Interviewer: The binder covers a largely helical surface of a DUF4276 family protein from Betaproteobacteria. The target sequence is MYGVIGEDPSDVETLKVLIRRLANNEKLPVFVKGYSGCGEMLRKGASQLKLFAGKGVVRFVVCYDADRGNPVARELEARQKVWDKALADGIHGECCIVVPIQELEAWILADLSSVSKVITSWTPKDVSSPELINDPKEHLERLSRQHQKPKYIHAVHNQKIAFHLDLAKVAAKCGSFVPLMEFVTN

The starting design, a 68-residue minibinder, is GRRRRRRRREALEELERYLQMMEKAFREAFELYAKAKDNPEARRVFDRWIAWYLRRFDRMAREVLAAQ

Predicted complex (target, then binder):
Amino acid sequence: MYGVIGEDPSDVETLKVLIRRLANNEKLPVFVKGYSGCGEMLRKGASQLKLFAGKGVVRFVVCYDADRGNPVARELEARQKVWDKALADGIHGECCIVVPIQELEAWILADLSSVSKVITSWTPKDVSSPELINDPKEHLERLSRQHQKPKYIHAVHNQKIAFHLDLAKVAAKCGSFVPLMEFVTN
Amino acid sequence: GRRRRRRRREALEELERYLQMMEKAFREAFELYAKAKDNPEARRVFDRWIAWYLRRFDRMAREVLAAQ
């Protein structure tokens, strides 16, 4: 049973799909809370983890985009402001801080052929280094305009695309995904 | 040929961009590392990120050599 918080609703719905796939259990209970940006998540996140703990959750995921910041600093900040605060308030369990570089959409860029399974007119070329792209969401939107239909809309498509991603390929290209994979599959 | 030479140039350009990203990340991380050396959890986070960046650099460098 997992509890996931993130900067917006589409991120946590995408993570829910990925966690279920990594656990090889489509019925795995995964509770989610997306916020309206990182500030709200950092302020309210510890209280949300306590609510999840009240439902029996002992495995937690906090997703905090690097967003051109330092991923080490981002992980430590989320740990301090969310996880350590929740622990001090008496919850127990394990937490994985996930810091997508530069956003969660970098993981989608790692396997663009999976986008074609959701947006069937889409024929994008591979991206070898998704984590070097400063604005992965904008990059997907730009590629979408080149193919012209249907347009990529992250809030609609991300969780559907996540169902099809080759997760070994994502892990090979995106080190930011590896901690989540190891957390779920160990 | 021409395709192989283009691929080699593109791989080298990606490696150079990755080096710039690593340099920035390491500089900032070492400053945090110095402040956090009494905190074992911060140390583990630093070590994991550093190890990942170095592994990725090694893989990209091998790709450049393979493109020759």

What does that surface offer?

Designer: Nonpolar patches around target Pro71, Val72, Leu76, Ile101 and Leu132, with polar and charged residues nearby. Two binder helices lie across them. All structures and outcomes here are computed, not measured. Each trial modifies the parent, the best design so far.

Interviewer: The opening trial combines p.Ala25Ser, p.Val45His and p.Trp49Phe. Ala25's backbone hydrogen-bonds to target Asn70, and Val45 touches Glu75 and Leu76. Trp49 lies against target Pro71, Val72, Val99, Ile101 and Ser176 and hydrogen-bonds to Glu75. Is this bad news for binding?

Designer: Yes, predicted binding suffers badly, and no reliable arrangement emerges. Phenylalanine lacks tryptophan's breadth and hydrogen-bond donor, which may matter, though any of the replacements could be responsible.

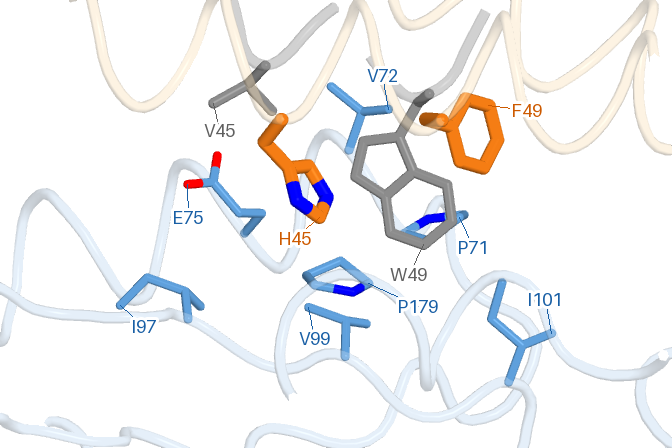
Binder replacements p.Trp49Phe and p.Val45His near target Pro71, Val72 and Glu75, with old side chains gray, new ones orange and target residues blue. Throughout, dashed lines are the polar contacts of just the one model drawn; a bond that most other predictions lack is treated as absent in the text.

Interviewer: Glu41 forms a salt bridge with target Arg79. Up, down or flat after p.Glu41Ala?

Designer: Flat, by prediction, so the parent stays. Alanine makes no lasting contact. Perhaps water competes for those charges, leaving the bridge worth little.

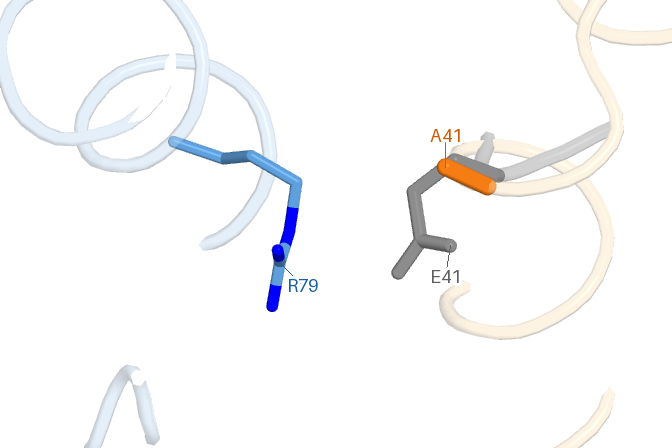
Binder p.Glu41Ala beside target Arg79.

Interviewer: Met21 rests against target Leu132. Does p.Met21Phe improve or worsen binding?

Designer: It improves predicted binding and becomes the parent. Phe21 reaches both Leu132 and Ile101 on the target, so the ring probably buries more nonpolar surface. Binder Tyr53 also gains a hydrogen bond to target Glu131.

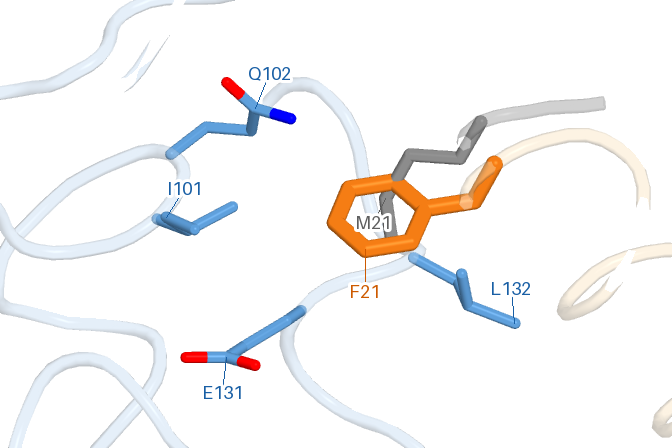
Binder p.Met21Phe near target Ile101 and Leu132.

Interviewer: Leu32 touches target Ala73, Phe46 grazes Val72, and Tyr53 hydrogen-bonds to Glu131 and the Ser176 backbone. Would p.Leu32Ala, p.Phe46Met and p.Tyr53Val disrupt binding?

Designer: Yes, modelled binding weakens, and the parent stands. Ala32 and Met46 keep their predecessors' contacts, but Val53 loses touch with the target, making the missing ring my main suspect.

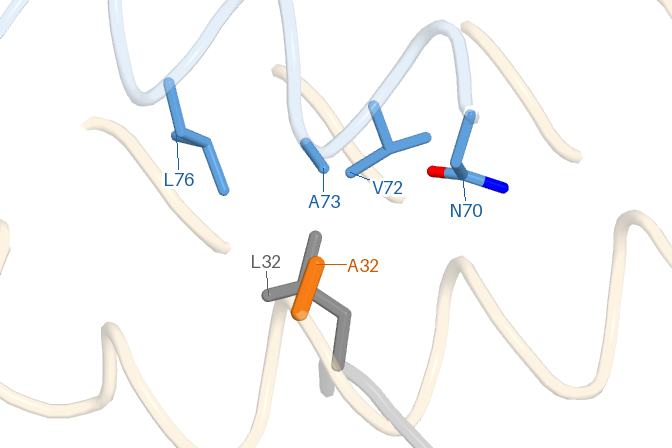
Binder p.Leu32Ala near target Val72, Ala73 and Leu76.

Interviewer: Tyr18 meets target Leu132, Arg56 hydrogen-bonds to the Ser128 and Ala172 backbones, and Arg59 brushes Ala172. Do p.Tyr18Phe, p.Arg56Asn and p.Arg59Glu leave affinity intact?

Designer: No, predicted affinity drops, so none is kept. The binder shifts. Phe18 retains target Leu132 and Glu59 bonds to Ser129, but Asn56 loses both backbone bonds, plausibly for lack of reach. Binder Glu14 also lets go of target Ser128 and Ser129.

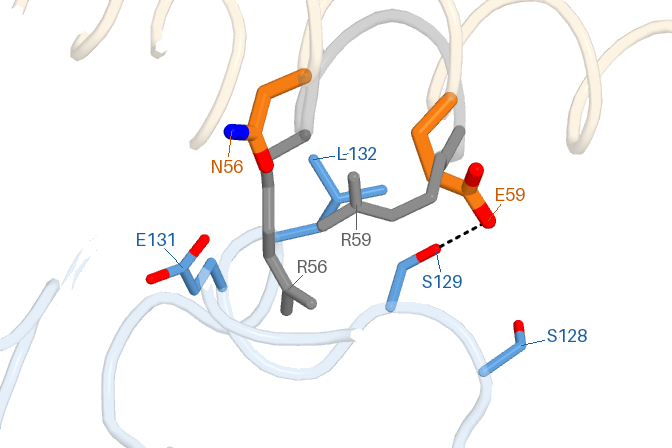
Binder p.Arg56Asn and p.Arg59Glu near target Ser128, Ser129 and Glu131, with the old binder overlaid on the new pose.

Interviewer: Ala42 sits against target Leu76. What consequence does p.Ala42Val have?

Designer: Essentially none for predicted binding, and the parent is unchanged. Valine touches the same leucine, apparently fitting without adding much.

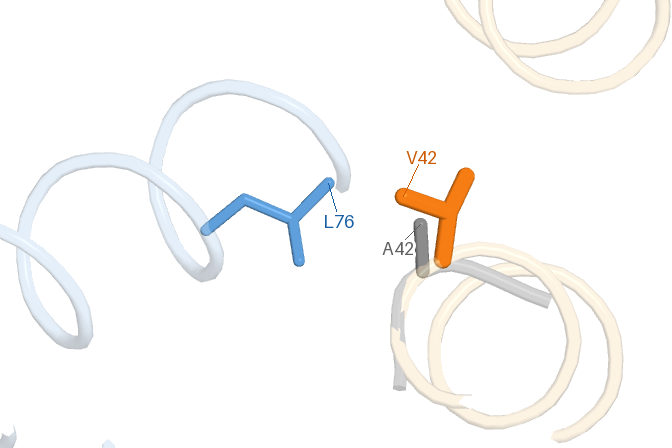
Binder p.Ala42Val beside target Leu76.

Interviewer: Glu28 skims target Asn70, while Glu41 and Arg48 form salt bridges with target Arg79 and Glu75. Are p.Glu28Asp, p.Glu41Lys and p.Arg48Leu bad news?

Designer: Yes, computed binding suffers, and they are dropped. Asp28 still skims target Asn70, Lys41 pairs with Glu94, and Leu48 meets Glu182. Binder Val45 loses its contacts. Since Glu41 was dispensable alone, the added positive charge or the lost Arg48 bridge may matter more.

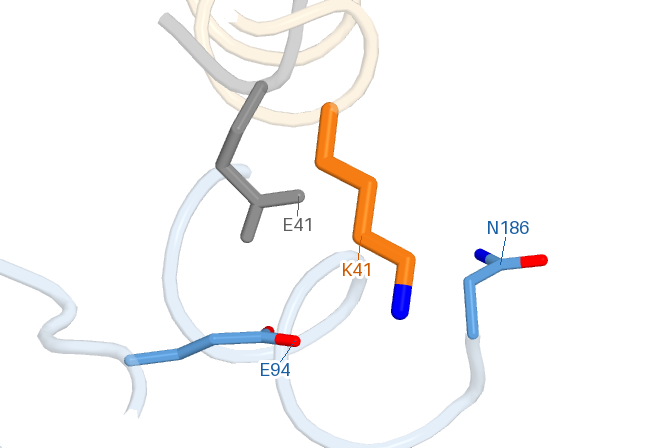
Binder p.Glu41Lys with target Glu94 and Asn186, the old binder overlaid on the new pose.

Interviewer: Arg17 grazes target Leu132, Ala36 has no stable partner, and Trp52 spreads over target Ala172 through Gly175 and Val178. Up, down or flat after p.Arg17Gln, p.Ala36Gln and p.Trp52Ile?

Designer: Up in the prediction, giving a new parent. Gln17 and Gln36 lightly touch target Leu132 and Leu76, respectively, while Ile52 settles against Gly175 and Pro179. A compact nonpolar side chain may fit there better, though its contribution isn't isolated.

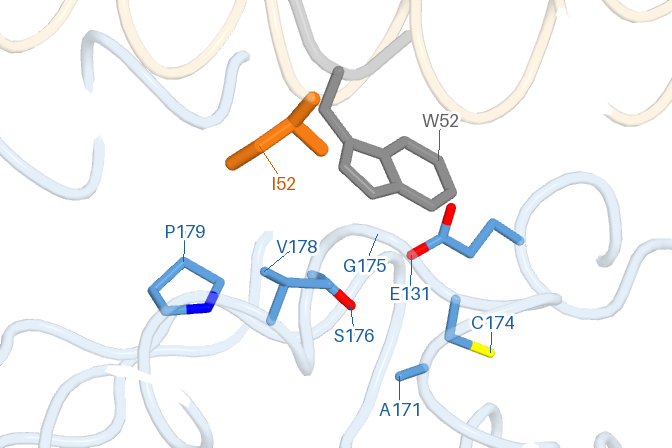
Binder p.Trp52Ile near target Gly175, Val178 and Pro179.

Interviewer: Glu14 hydrogen-bonds to target Ser128 and Ser129, Ala25's backbone bonds to Asn70, and Ile52 covers Gly175 and Pro179. Do p.Glu14Asn, p.Ala25Gly and p.Ile52Gln improve or worsen binding?

Designer: They greatly worsen predicted binding, so the parent remains. All three positions retain only glancing contacts. Asparagine may be too short for the serines, glycine may loosen the helix, and glutamine seems too polar for its patch.

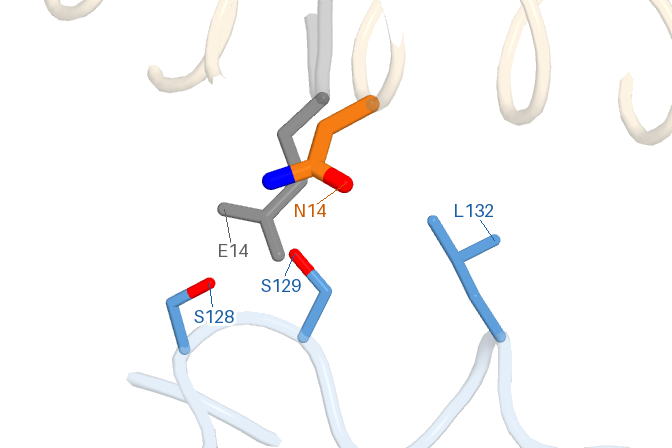
Binder p.Glu14Asn near target Ser128, Ser129 and Leu132.

Interviewer: Phe26 has no consistent contact, Ala42 now only brushes target Leu76, and Tyr53 lies against target Pro71 and Ile101. Would p.Phe26Leu, p.Ala42Val and p.Tyr53Phe disrupt binding?

Designer: No, they enhance modelled binding, and all carry forward. Leu26 stays off the interface, Val42 meets target Leu76 more fully, and Phe53 keeps Pro71. Binder Phe21 trades target Leu132 for Pro71 and Ile101. Tyr53 had already lost its Glu131 bond, so shedding the hydroxyl may suit these nonpolar surroundings, but the credit can't be divided.

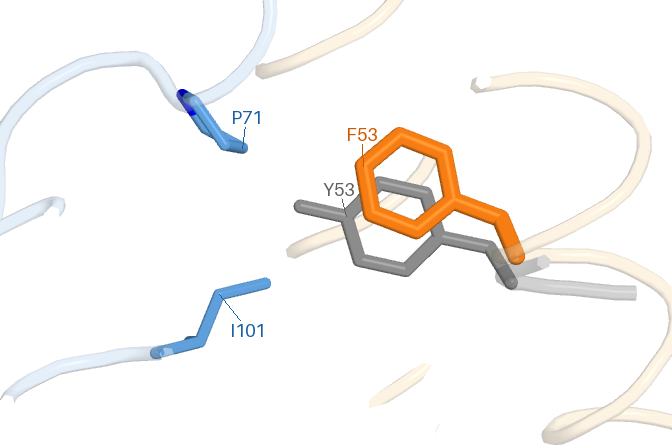
Binder p.Tyr53Phe near target Pro71 and Ile101.

Interviewer: Glu28 now hydrogen-bonds to target Asn70, and Trp49 holds its nonpolar patch and Glu75. Arg56 bonds to target Ser129 and the Ser128 and Ala172 backbones. Do p.Glu28Asp, p.Trp49Met and p.Arg56Lys leave affinity intact?

Designer: No, predicted affinity falls steeply, with no dependable placement, and they are discarded. Methionine lacks tryptophan's ring and donor, and lysine probably cannot match arginine's spread of hydrogen bonds. Either could contribute, as could the shorter aspartate.

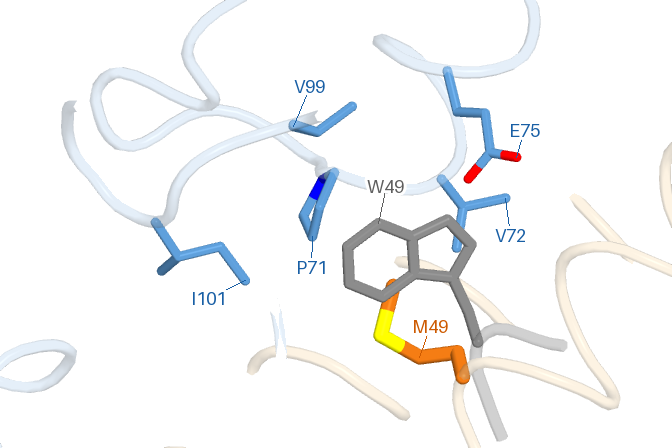
Binder p.Trp49Met among target Pro71, Val72, Glu75, Val99 and Ile101.

Interviewer: Gln17 touches target Leu132, Glu28 bonds to Asn70, and Phe53 rests on Pro71. What follows from p.Gln17Asn, p.Glu28Leu and p.Phe53Ser?

Designer: Predicted binding becomes much weaker, and the parent holds. The complex is too uncertain to read contacts from. Leucine cannot make Glu28's hydrogen bond, and serine, like valine earlier, removes the ring at binder position 53, which I suspect matters.

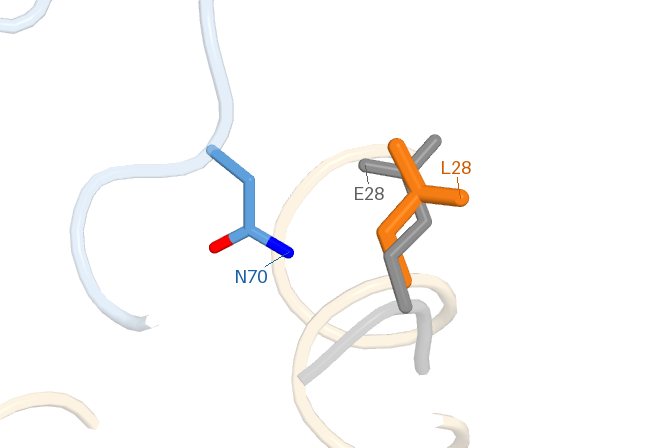
Binder p.Glu28Leu beside target Asn70.

Interviewer: Ala25, Ala29 and Leu32 contact target Asn70, Val72 and Ala73, respectively. Are p.Ala25Lys, p.Ala29Glu and p.Leu32Phe bad news?

Designer: Yes, expected binding suffers severely, so none survives. Lys25 bonds to the target backbone at Arg68 and Gly69, Glu29 lies against Val72, and Phe32 spans Val72, Ala73 and Leu76. The added bulk may dislodge the helix, since binder Glu14 and Gln17 lose contacts. A charge against valine is also probably costly.

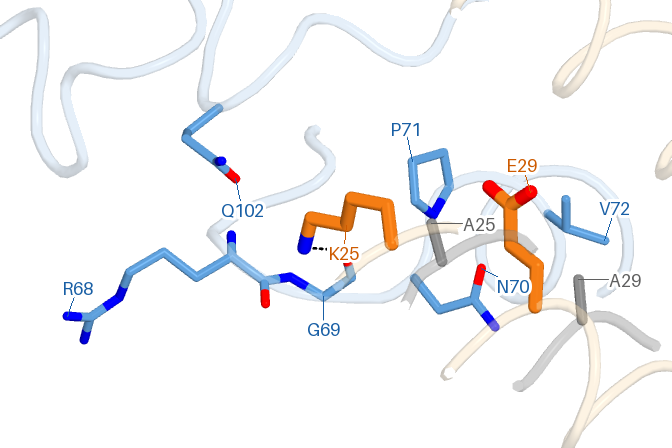
Binder p.Ala25Lys and p.Ala29Glu near target Arg68, Gly69, Asn70 and Val72.

Interviewer: Phe21 covers target Pro71 and Ile101; Val45 touches Glu75, Leu76 and Arg79; Ile52 meets Gly175 and Pro179. Up, down or flat after p.Phe21Leu, p.Val45Ala and p.Ile52Phe?

Designer: Far down in the prediction, leaving the parent in place. Leu21 makes only faint contacts, Ala45 keeps just target Leu76, and Phe52 exchanges Pro179 for Ile101. Shrinking two side chains while enlarging another likely spoils the fit.

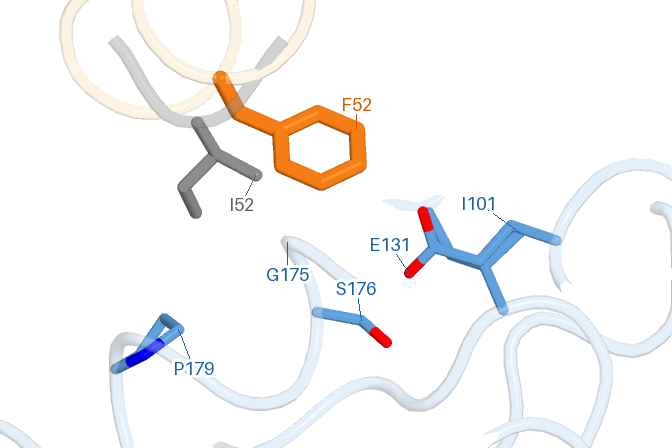
Binder p.Ile52Phe near target Ile101, Gly175 and Pro179.

Interviewer: Leu12 and Glu13 have no regular target partners, and Leu32 touches target Ala73. Do p.Leu12Lys, p.Glu13Arg and p.Leu32Gln improve or worsen binding?

Designer: They improve predicted binding and are kept. Lys12 and Arg13 stay clear, and Gln32 merely skims target Ala73, so their own contacts don't explain it. Gains nearby may help: binder Tyr33 now meets target Ala73 and Leu76, and binder Gln36 hydrogen-bonds to target Gln80.

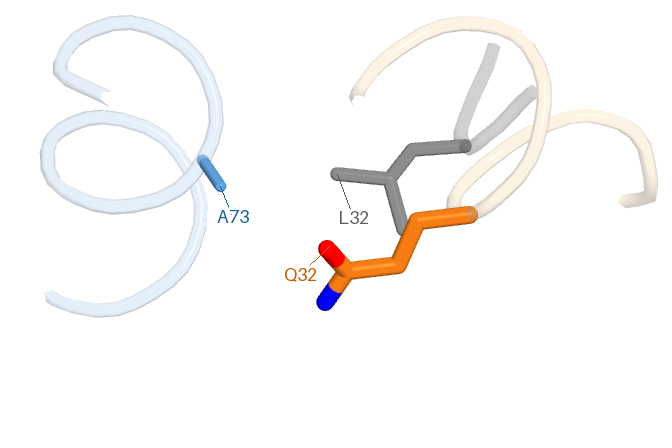
Binder p.Leu32Gln beside target Ala73.

Interviewer: Which design is best overall?

Designer: That one, predicted to bind far better than the start, with a confidently modelled interface. It carries p.Leu12Lys, p.Glu13Arg, p.Arg17Gln, p.Met21Phe, p.Phe26Leu, p.Leu32Gln, p.Ala36Gln, p.Ala42Val, p.Trp52Ile and p.Tyr53Phe. Its sequence is GRRRRRRRREAKRELEQYLQFMEKALREAFEQYAKQKDNPEVRRVFDRWIAIFLRRFDRMAREVLAAQ

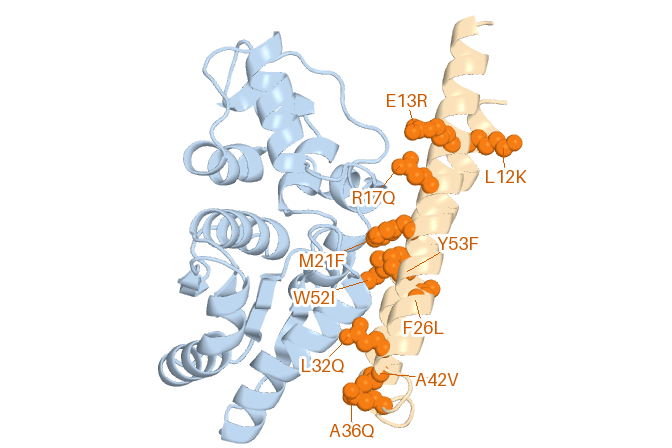
The whole final complex, with the target pale blue, the binder pale orange and side chains that differ from the start as orange spheres.

Interviewer: So what does this target want from a binder?

Designer: The predictions favor an aromatic center over target Pro71, Val72 and Ile101, formed by binder Phe21, Trp49 and Phe53, with Trp49 also bonding to target Glu75. Around it they favor compact nonpolar residues: binder Ala25 and Ala29 by target Asn70 and Val72, Val45 by Leu76, and Ile52 against Gly175 and Pro179. Long polar side chains suit the edges, with binder Glu14 and Arg56 reaching target Ser128 and Ser129, and binder Arg48 pairing with target Glu75. Binder Glu41's salt bridge looks optional, and position 42 accepts alanine or valine.

They disfavor shrinking the central rings, crowding the alanines, putting aromatic or polar residues at binder position 52, and shortening those edge side chains. Most of this is inferred from grouped replacements, with only Phe21 improving the prediction on its own.